# Mutating a minibinder against a PTS EIIA type-4 domain-containing protein

The target is a PTS EIIA type-4 domain-containing protein from Alcaligenaceae.

Target sequence: MTTLALIAHTPLASALSECAQHVLGQIDNYVFFDIEPDVDPESKAQELIAQLKSMLGPDQQVLILADLGGATPANIGARVVRQLQDAGVKAHILSGTNACMLLNAVRYRDQPMEQLCQSIFEGGKKGMKCVDLAPND

Starting binder sequence: SPLSPRERIERAARRLRRAVRRGEASQDDLDTFLVLLDIGDINEETVEQDARFAERFVRHALRRARRRRRR

The two are predicted to dock like this:
């Protein structure tokens, strides 16, 4: 089972998490961080690392989801993944998260990392549609 | 005999549709359930997990609807 984290610009991480919990109920082995513009990035990175380590069992892996690749929340998440990998924990980070990606991350969290990431991207892509509108009367 | 995982998904869908027709679940819950089936990556390696997911979703949706009515 994959331990999940969502890190994004405030208030997106909490808002997406509330949406996912509304749809799915409580999500176990999961944390989320809203990142403010004036946050101390190192303090947040250490906070996230501590929480993830406290939730890990033997042979568990970590997946971090972020909103915008290259922005501060994703950069903090990438630093966390690197430190976890240096400590021998299998860890990965994805960016561009939408609601469908988060829902599939929870749904498919028992899959191996490669398959899990593919299912997350598949859900995200399928969820992005040009909505078909009925003609006006 | 036990239902296959695909039969369990179909049963979950029928249960939720019936509940919506009876006013015992919301249309939003049904619409969301169908979206989750559509965005899923269902295959022979995951189908038991998909069945458990569908059953859990429907149970959650029915509990949520009962809580709203009790308010």
């Amino acid at each position: 089972m994959t331990t999940l984290a969502l890190i994004a610009h405030t208030p997106l991480a909490s808002a997406l998490s509330e949406c996912a919990q509304h749809v799915l109920g409580q999500i176990d082995n999961y944390v989320f961080f809203d990142i403010e513009p004036d946050v101390d990035p190192e303090s947040k990175a250490q906070e996230l690392i501590a929480q993830l380590k406290s939730m890990l069992g033997p042979d568990q892996q970590v997946l971090i989801l972020a909103d915008l690749g290259g922005a501060t929340p994703a950069n903090i998440g990438a630093r966390v993944v690197r430190q976890l990998q240096d400590a021998g924990v299998k860890a990965h980070i994805l960016s561009g998260t939408n609601a469908c990606m988060l829902l599939n991350a929870v749904r498919y969290r028992d899959q191996p990392m490669e398959q899990l990431c593919q299912s997350i991207f598949e859900g995200g892509k399928k969820g992005m549609k040009c909505v078909d509108l009925a003609p006006n009367d | 005999s036990p239902l296959s995982p695909r039969e369990r998904i179909e049963r979950a869908a029928r249960r939720l549709r019936r509940a919506v027709r009876r006013g015992e679940a919301s249309q939003d819950d049904l619409d969301t359930f169908l979206v989750l089936l559509d965005i899923g990556d269902i295959n022979e390696e995951t189908v038991e997990q998909d069945a458990r997911f569908a059953e859990r979703f429907v149970r959650h949706a029915l509990r949520r609807a009962r809580r709203r009515r009790r308010r």

All structures and binding outcomes described here come from computation, and none has been measured.

## Candidate 1: V35E

The mutation V35E, in the binder's second helix, is predicted to strengthen binding over the starting design. Valine has no lasting contact with the target, whereas glutamate forms a salt bridge with target K129, the likely source of the gain. Elsewhere, binder R56 gains hydrogen bonds to the backbone of target L24 and Q26, while binder D41 loses touch with target Q115 and S119. V35E is carried forward.

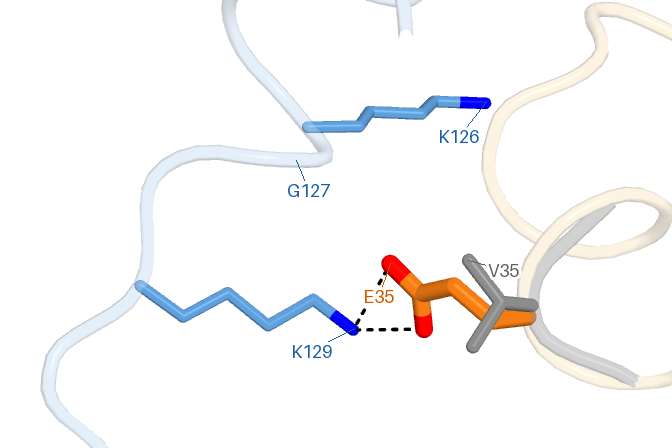
V35E beside target K126, G127 and K129, with the old side chain gray, the new one orange and target residues blue. In every panel, a dashed line is a polar contact in that particular model; the text counts only contacts that most of the models share.

## Candidate 2: D41Q and F57V

Together, D41Q and F57V are expected to enhance affinity. In the loop after helix 2, binder Q41 keeps the backbone hydrogen bond to target Y108 and adds hydrogen bonds to target S119 and E122. A longer, neutral amide plausibly suits acidic E122 better than aspartate does. In helix 3, V57 touches target V23 as phenylalanine did, and binder R52 gains a salt bridge with target D110. Neither mutation can be credited alone, and both are kept.

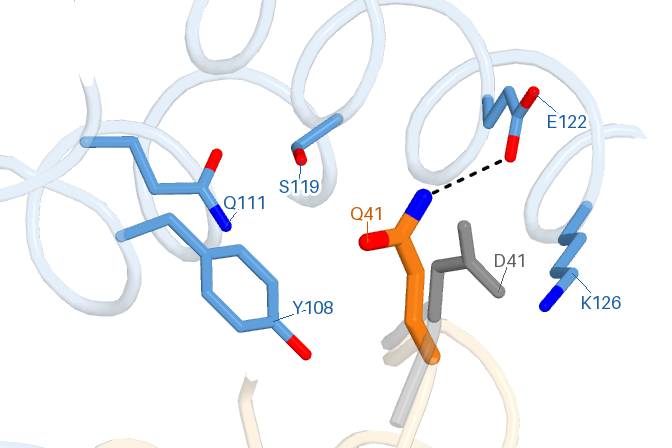
D41Q with target Y108, S119 and E122.

## Candidate 3: I39W, T46Y and D50F

Combining I39W, T46Y and D50F is predicted to weaken binding sharply. The binder can no longer be placed reliably, so only the old contacts offer clues. Binder I39, ending helix 2, nestles against target C100, N104 and K126; loop residue T46 touches target Y108; and D50, in helix 3, bonds with target R107 and Y108. The aromatic rings may crowd this region, and phenylalanine cannot replace the salt bridge to R107. All three are dropped.

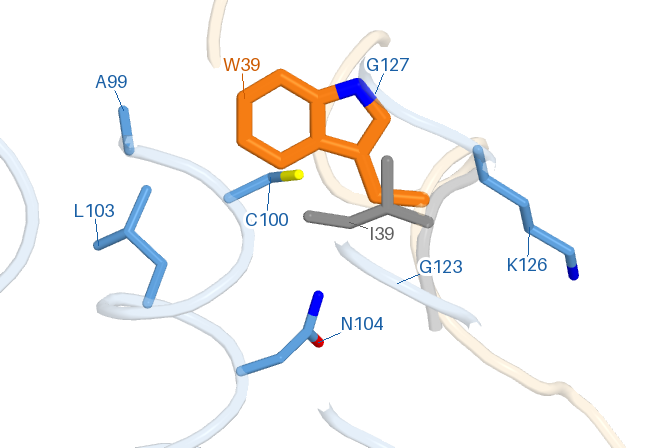
I39W among target C100, L103, N104 and K126.

## Candidate 4: I39V, V57F and H60N

Reduced affinity is expected from I39V, V57F and H60N, so none is kept. Binder V39 retains the backbone hydrogen bond to target N104 but stops nestling against that residue, touching target G123 instead. The restored F57 still meets target V23. In helix 3, N60 trades histidine's contact with target G25 for hydrogen bonds to the backbone of target H22 and V23. Valine may fill its site less well, but the three effects cannot be separated.

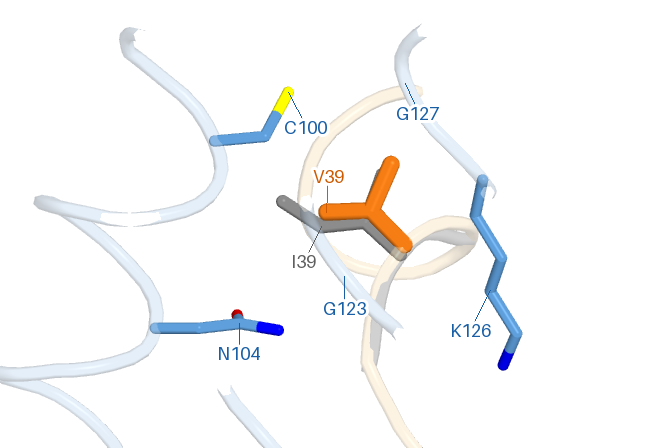
I39V near target C100, N104, G123 and K126.

## Candidate 5: P2N and H60N

With P2N and H60N, predicted binding is essentially unchanged. Binder position 2, near the N-terminus, makes no stable target contact in either form. N60 again bonds to the backbone of target H22 and V23, perhaps compensating for the lost histidine ring. This hints that H60N was not the main problem in the previous candidate. The best design so far stands.

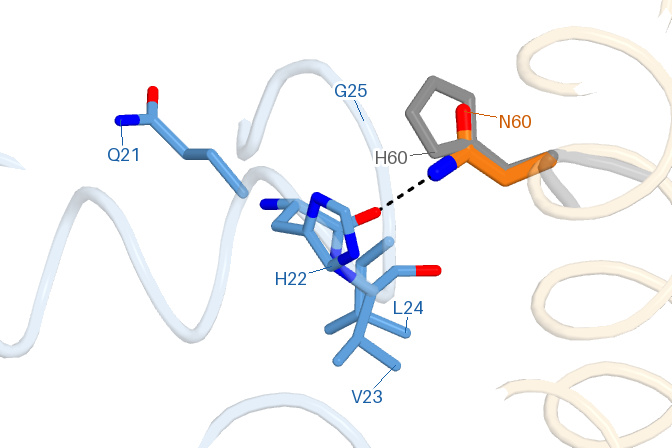
H60N alongside target H22, V23, L24 and G25.

## Candidate 6: G40N and R64N

The pair G40N and R64N is expected to reduce affinity greatly and is discarded. In the binder loop, G40 makes a backbone hydrogen bond to target K126. Asparagine bonds to target N104 instead, and its neighbors I39 and Q41 lose their backbone bonds to target N104 and Y108. Glycine permits backbone shapes that other residues resist, so replacing it may distort the loop. In helix 3, N64 still bonds to the backbone of target H22 but no longer lies against it, which could also contribute.

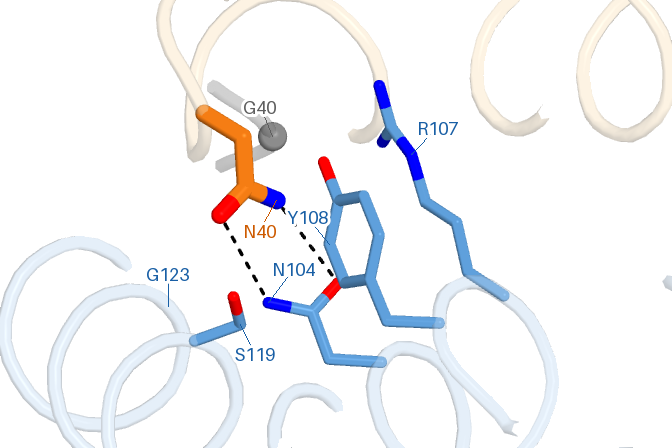
G40N with target N104, R107 and Y108.

## Candidate 7: A13E, Q41V and Q49A

A13E, Q41V and Q49A leave expected affinity about level and are not adopted. Binder position 13, in helix 1, does not engage the target. V41 keeps the backbone bond to target Y108 and replaces hydrogen bonds to target S119 and E122 with simple packing. In helix 3, A49 touches target Y108 as glutamine did. These positions appear tolerant, although gains and losses could be cancelling.

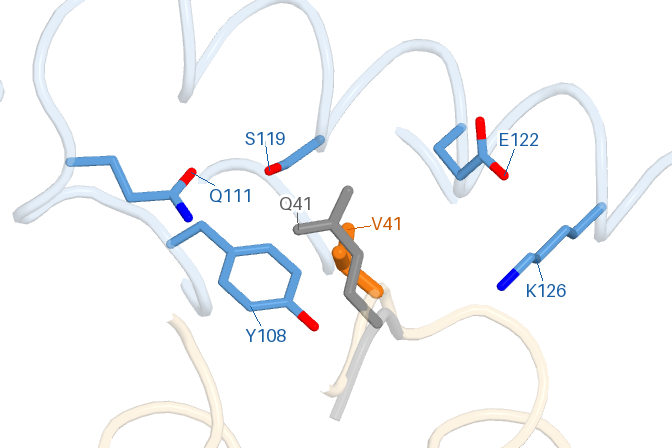
Q41V beside target Y108, S119 and E122.

## Candidate 8: G40Y, D50E and R64H

Much weaker binding is predicted for G40Y, D50E and R64H, and the set is rejected. No dependable bound arrangement emerges. Tyrosine may disrupt the loop where binder G40 bonds to target K126. Glutamate keeps the charge of binder D50 but may be too long for the same bonds to target R107 and Y108, while histidine lacks arginine's reach toward target H22. Any of these could be responsible.

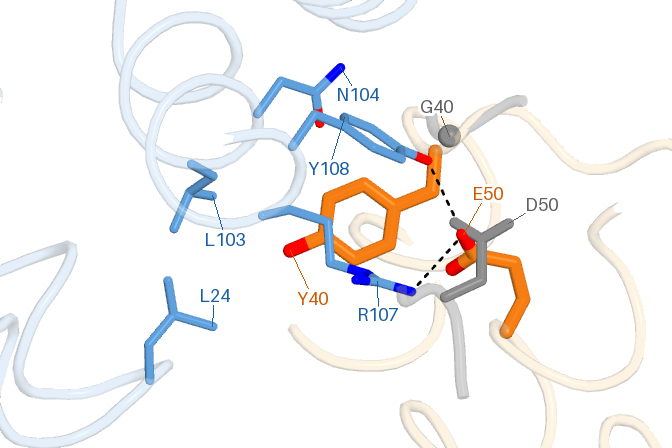
G40Y and D50E near target N104, R107 and Y108.

## Candidate 9: I39N

On its own, I39N is predicted to weaken binding. Asparagine preserves the contact with target C100 and the backbone bond to target N104, but loses isoleucine's close fit against N104 and K126. A new hydrogen bond from binder Q49 to target Q111 does not make up the difference. The site seems to prefer a nonpolar side chain, and isoleucine stays.

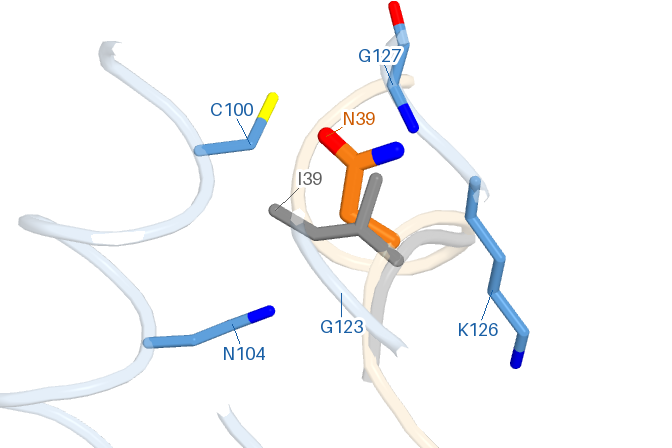
I39N among target C100, N104 and K126.

## Candidate 10: D38E, Q49L and H60N

As a group, D38E, Q49L and H60N are expected to enhance affinity. In helix 2, binder E38 only grazes target K126, as aspartate did, and now also brushes K129. L49 keeps glutamine's contact with target Y108, offering a more hydrophobic surface that may suit the ring. N60 gives up contact with target G25 but stays against target L24 and bonds to its backbone. The salt bridge from binder R52 to target D110 disappears.

H60N made little difference alongside P2N, which points toward the other mutations or the combination, without isolating a cause. All three join the best design so far.

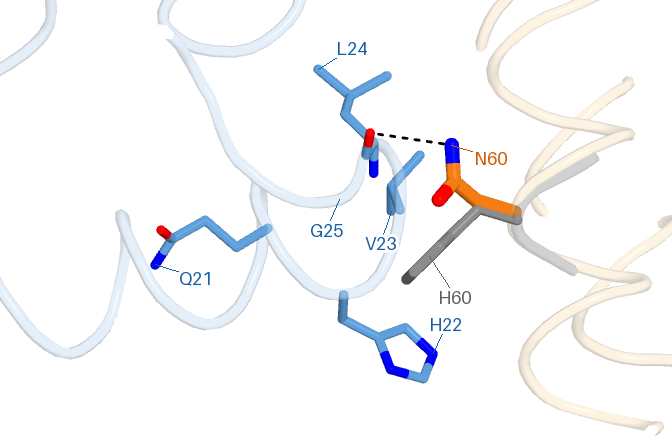
H60N beside target V23, L24 and G25.

## Candidate 11: T32I, R67E and R71Q

No appreciable change in binding is predicted for T32I, R67E and R71Q. In helix 2, binder I32 rests against target V23, which threonine only skims. Positions 67 and 71, toward the binder's C-terminus, have no persistent target contact before or after. The added hydrophobic contact apparently offers little, and the mutations are left behind.

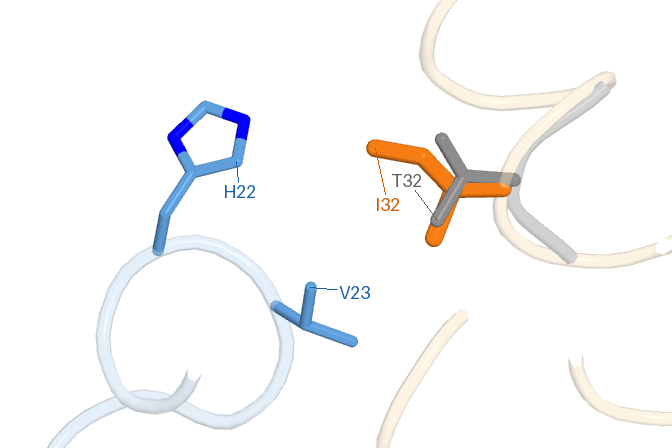
T32I next to target H22 and V23.

## Candidate 12: S26T, I39Q and N43T

S26T, I39Q and N43T are expected to reduce affinity substantially and are not kept. Binder Q39 touches target C100, K126 and G127, but loses isoleucine's contacts with target N104 and G123, including the backbone bond to N104. That loss is a plausible cause. Binder loop positions 26 and 43 form no regular target contacts, though mutating them could alter the binder's shape.

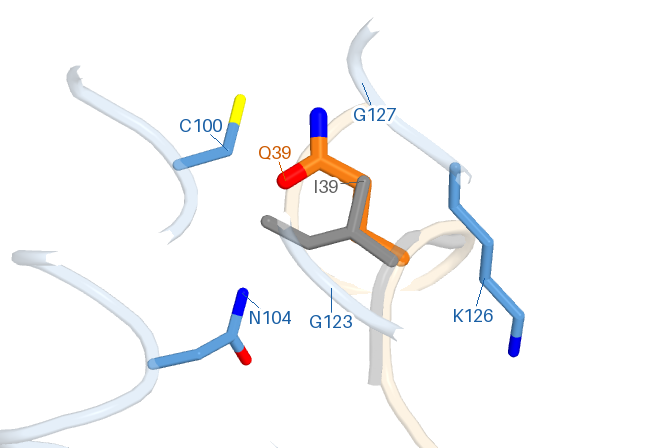
I39Q with target C100, N104, K126 and G127.

## Candidate 13: R22E and I39Q

Pairing R22E with I39Q is predicted to weaken binding. Binder position 22, in helix 1, holds no target contact with either charge. Q39 here hydrogen-bonds to target N104 and, through its backbone, to target K126, yet it lacks isoleucine's snug fit against N104 and G123 and the original backbone bond to N104. New polar bonds seem a poor substitute, and neither mutation is retained.

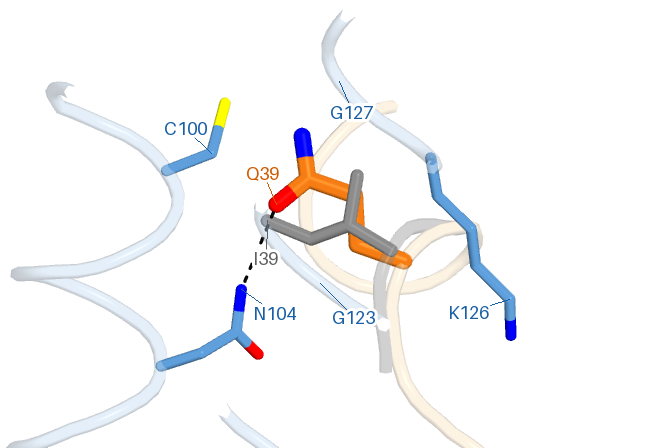
I39Q near target N104, G123 and K126.

## Candidate 14: I39Q

I39Q alone is expected to reduce affinity and is set aside. Glutamine again hydrogen-bonds to target N104 while giving up the backbone bond there and the packing against target N104 and G123. With the mutation isolated, a flexible polar side chain looks like a liability in itself. The drop is smaller than with S26T and N43T present, suggesting that those added a cost.

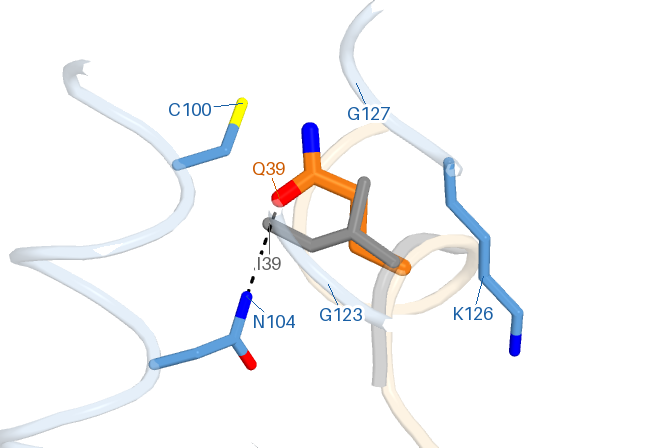
I39Q among target C100, N104, G123 and G127.

## Candidate 15: F53I

A large loss of affinity is predicted for F53I, in the binder's third helix. Phenylalanine lies against both target L24 and R107, spanning two separate stretches of the target chain. Isoleucine hardly reaches L24 and misses R107, and binder R56 and N60 also lose their packing with L24. Hydrophobicity alone appears insufficient without the ring's reach and flat face. F53 stays.

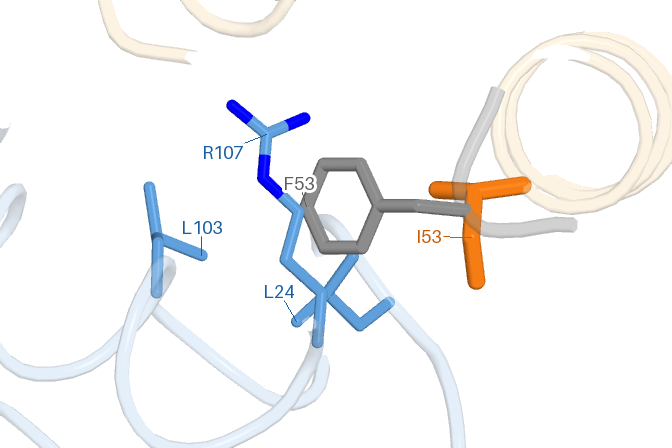
F53I with target L24, L103 and R107.

## Candidate 16: I39G

The mutation I39G is predicted to weaken binding and is not carried forward. The backbone hydrogen bond to target N104 survives, but the packing against target C100, N104, G123 and K126 vanishes. This separates two roles of one residue, and suggests that the isoleucine side chain contributes beyond the backbone bond.

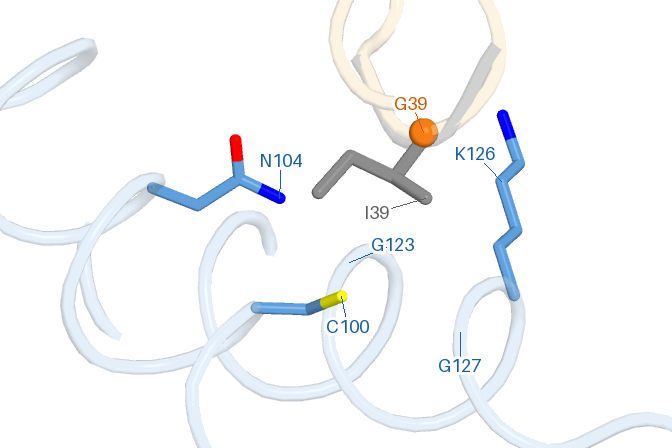
I39G beside target C100, N104, G123 and K126.

## Candidate 17: L49E

Affinity is expected to fall with L49E. Glutamate touches target Y108 as leucine does and even adds a hydrogen bond to target Q111, so the contacts alone do not explain the result. Partly burying a charge, or placing it near acidic target D110, may cost more than the bond returns. Leucine is retained.

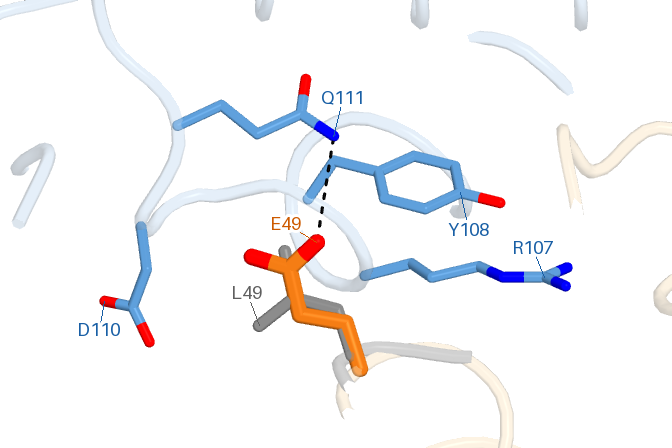
L49E near target Y108, D110 and Q111.

## Candidate 18: E35V, E38D and V57L

E35V, E38D and V57L together are predicted to weaken binding and are dropped. The first two restore starting residues: binder V35 loses the salt bridge to target K129, although D38 forms its own. Binder L57 makes only glancing contact with target V23 and L24, where valine sat against V23. The result is consistent with a benefit from E35, but the other mutations may share responsibility.

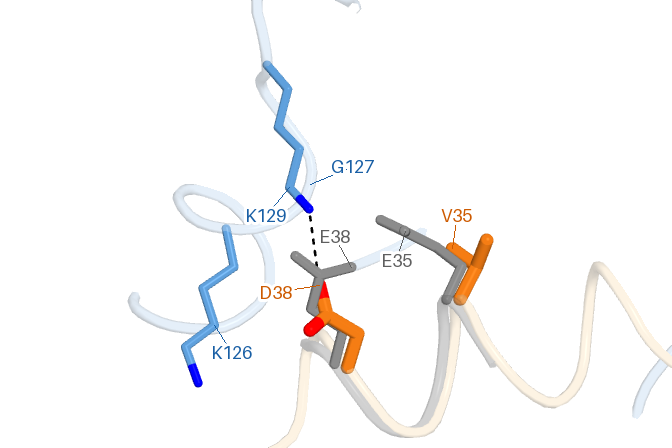
E38D and E35V with target K126, G127 and K129.

## The final design

Candidate 10 is the best overall. It carries V35E, D38E, D41Q, Q49L, F57V and H60N, and is predicted to bind far more strongly than the starting design, with a confidently modelled interface.

Final binder sequence: SPLSPRERIERAARRLRRAVRRGEASQDDLDTFLELLEIGQINEETVELDARFAERVVRNALRRARRRRRR

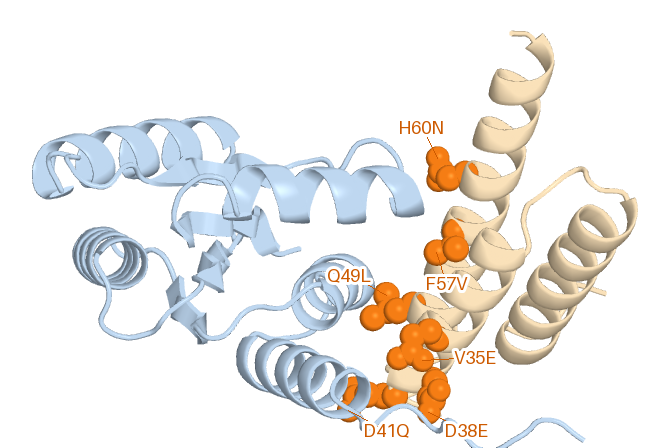
The whole final complex, with the target pale blue, the binder pale orange and side chains that differ from the start as orange spheres.

## What this target wants from a binder

The predictions favor two hydrophobic anchors on the binder: isoleucine at 39, against target C100, N104, G123 and K126, and phenylalanine at 53, spanning target L24 and R107. They also favor glutamate at 35, paired with target K129. Glycine at 40, bonding to target K126, and aspartate at 50, bonding to target R107 and Y108, look worth preserving, though that evidence comes from combined mutations.

Around this core there is more latitude. Binder position 49 suits an uncharged residue such as leucine against target Y108, and position 41 appears to accept glutamine or valine beside target S119 and E122. Binder R56, N60 and R64 supply hydrogen bonds to the target backbone between H22 and Q26, while V57 covers target V23.

The predictions argue against polar residues or glycine at binder position 39, trading the ring at 53 for isoleucine, and a negative charge at 49. Less certainly, they discourage adding a side chain at 40 or bulky aromatics at 39, 46 and 50. On this surface, a new hydrogen bond is not by itself a sign of stronger predicted binding, especially when it comes at the expense of a well-fitted nonpolar side chain.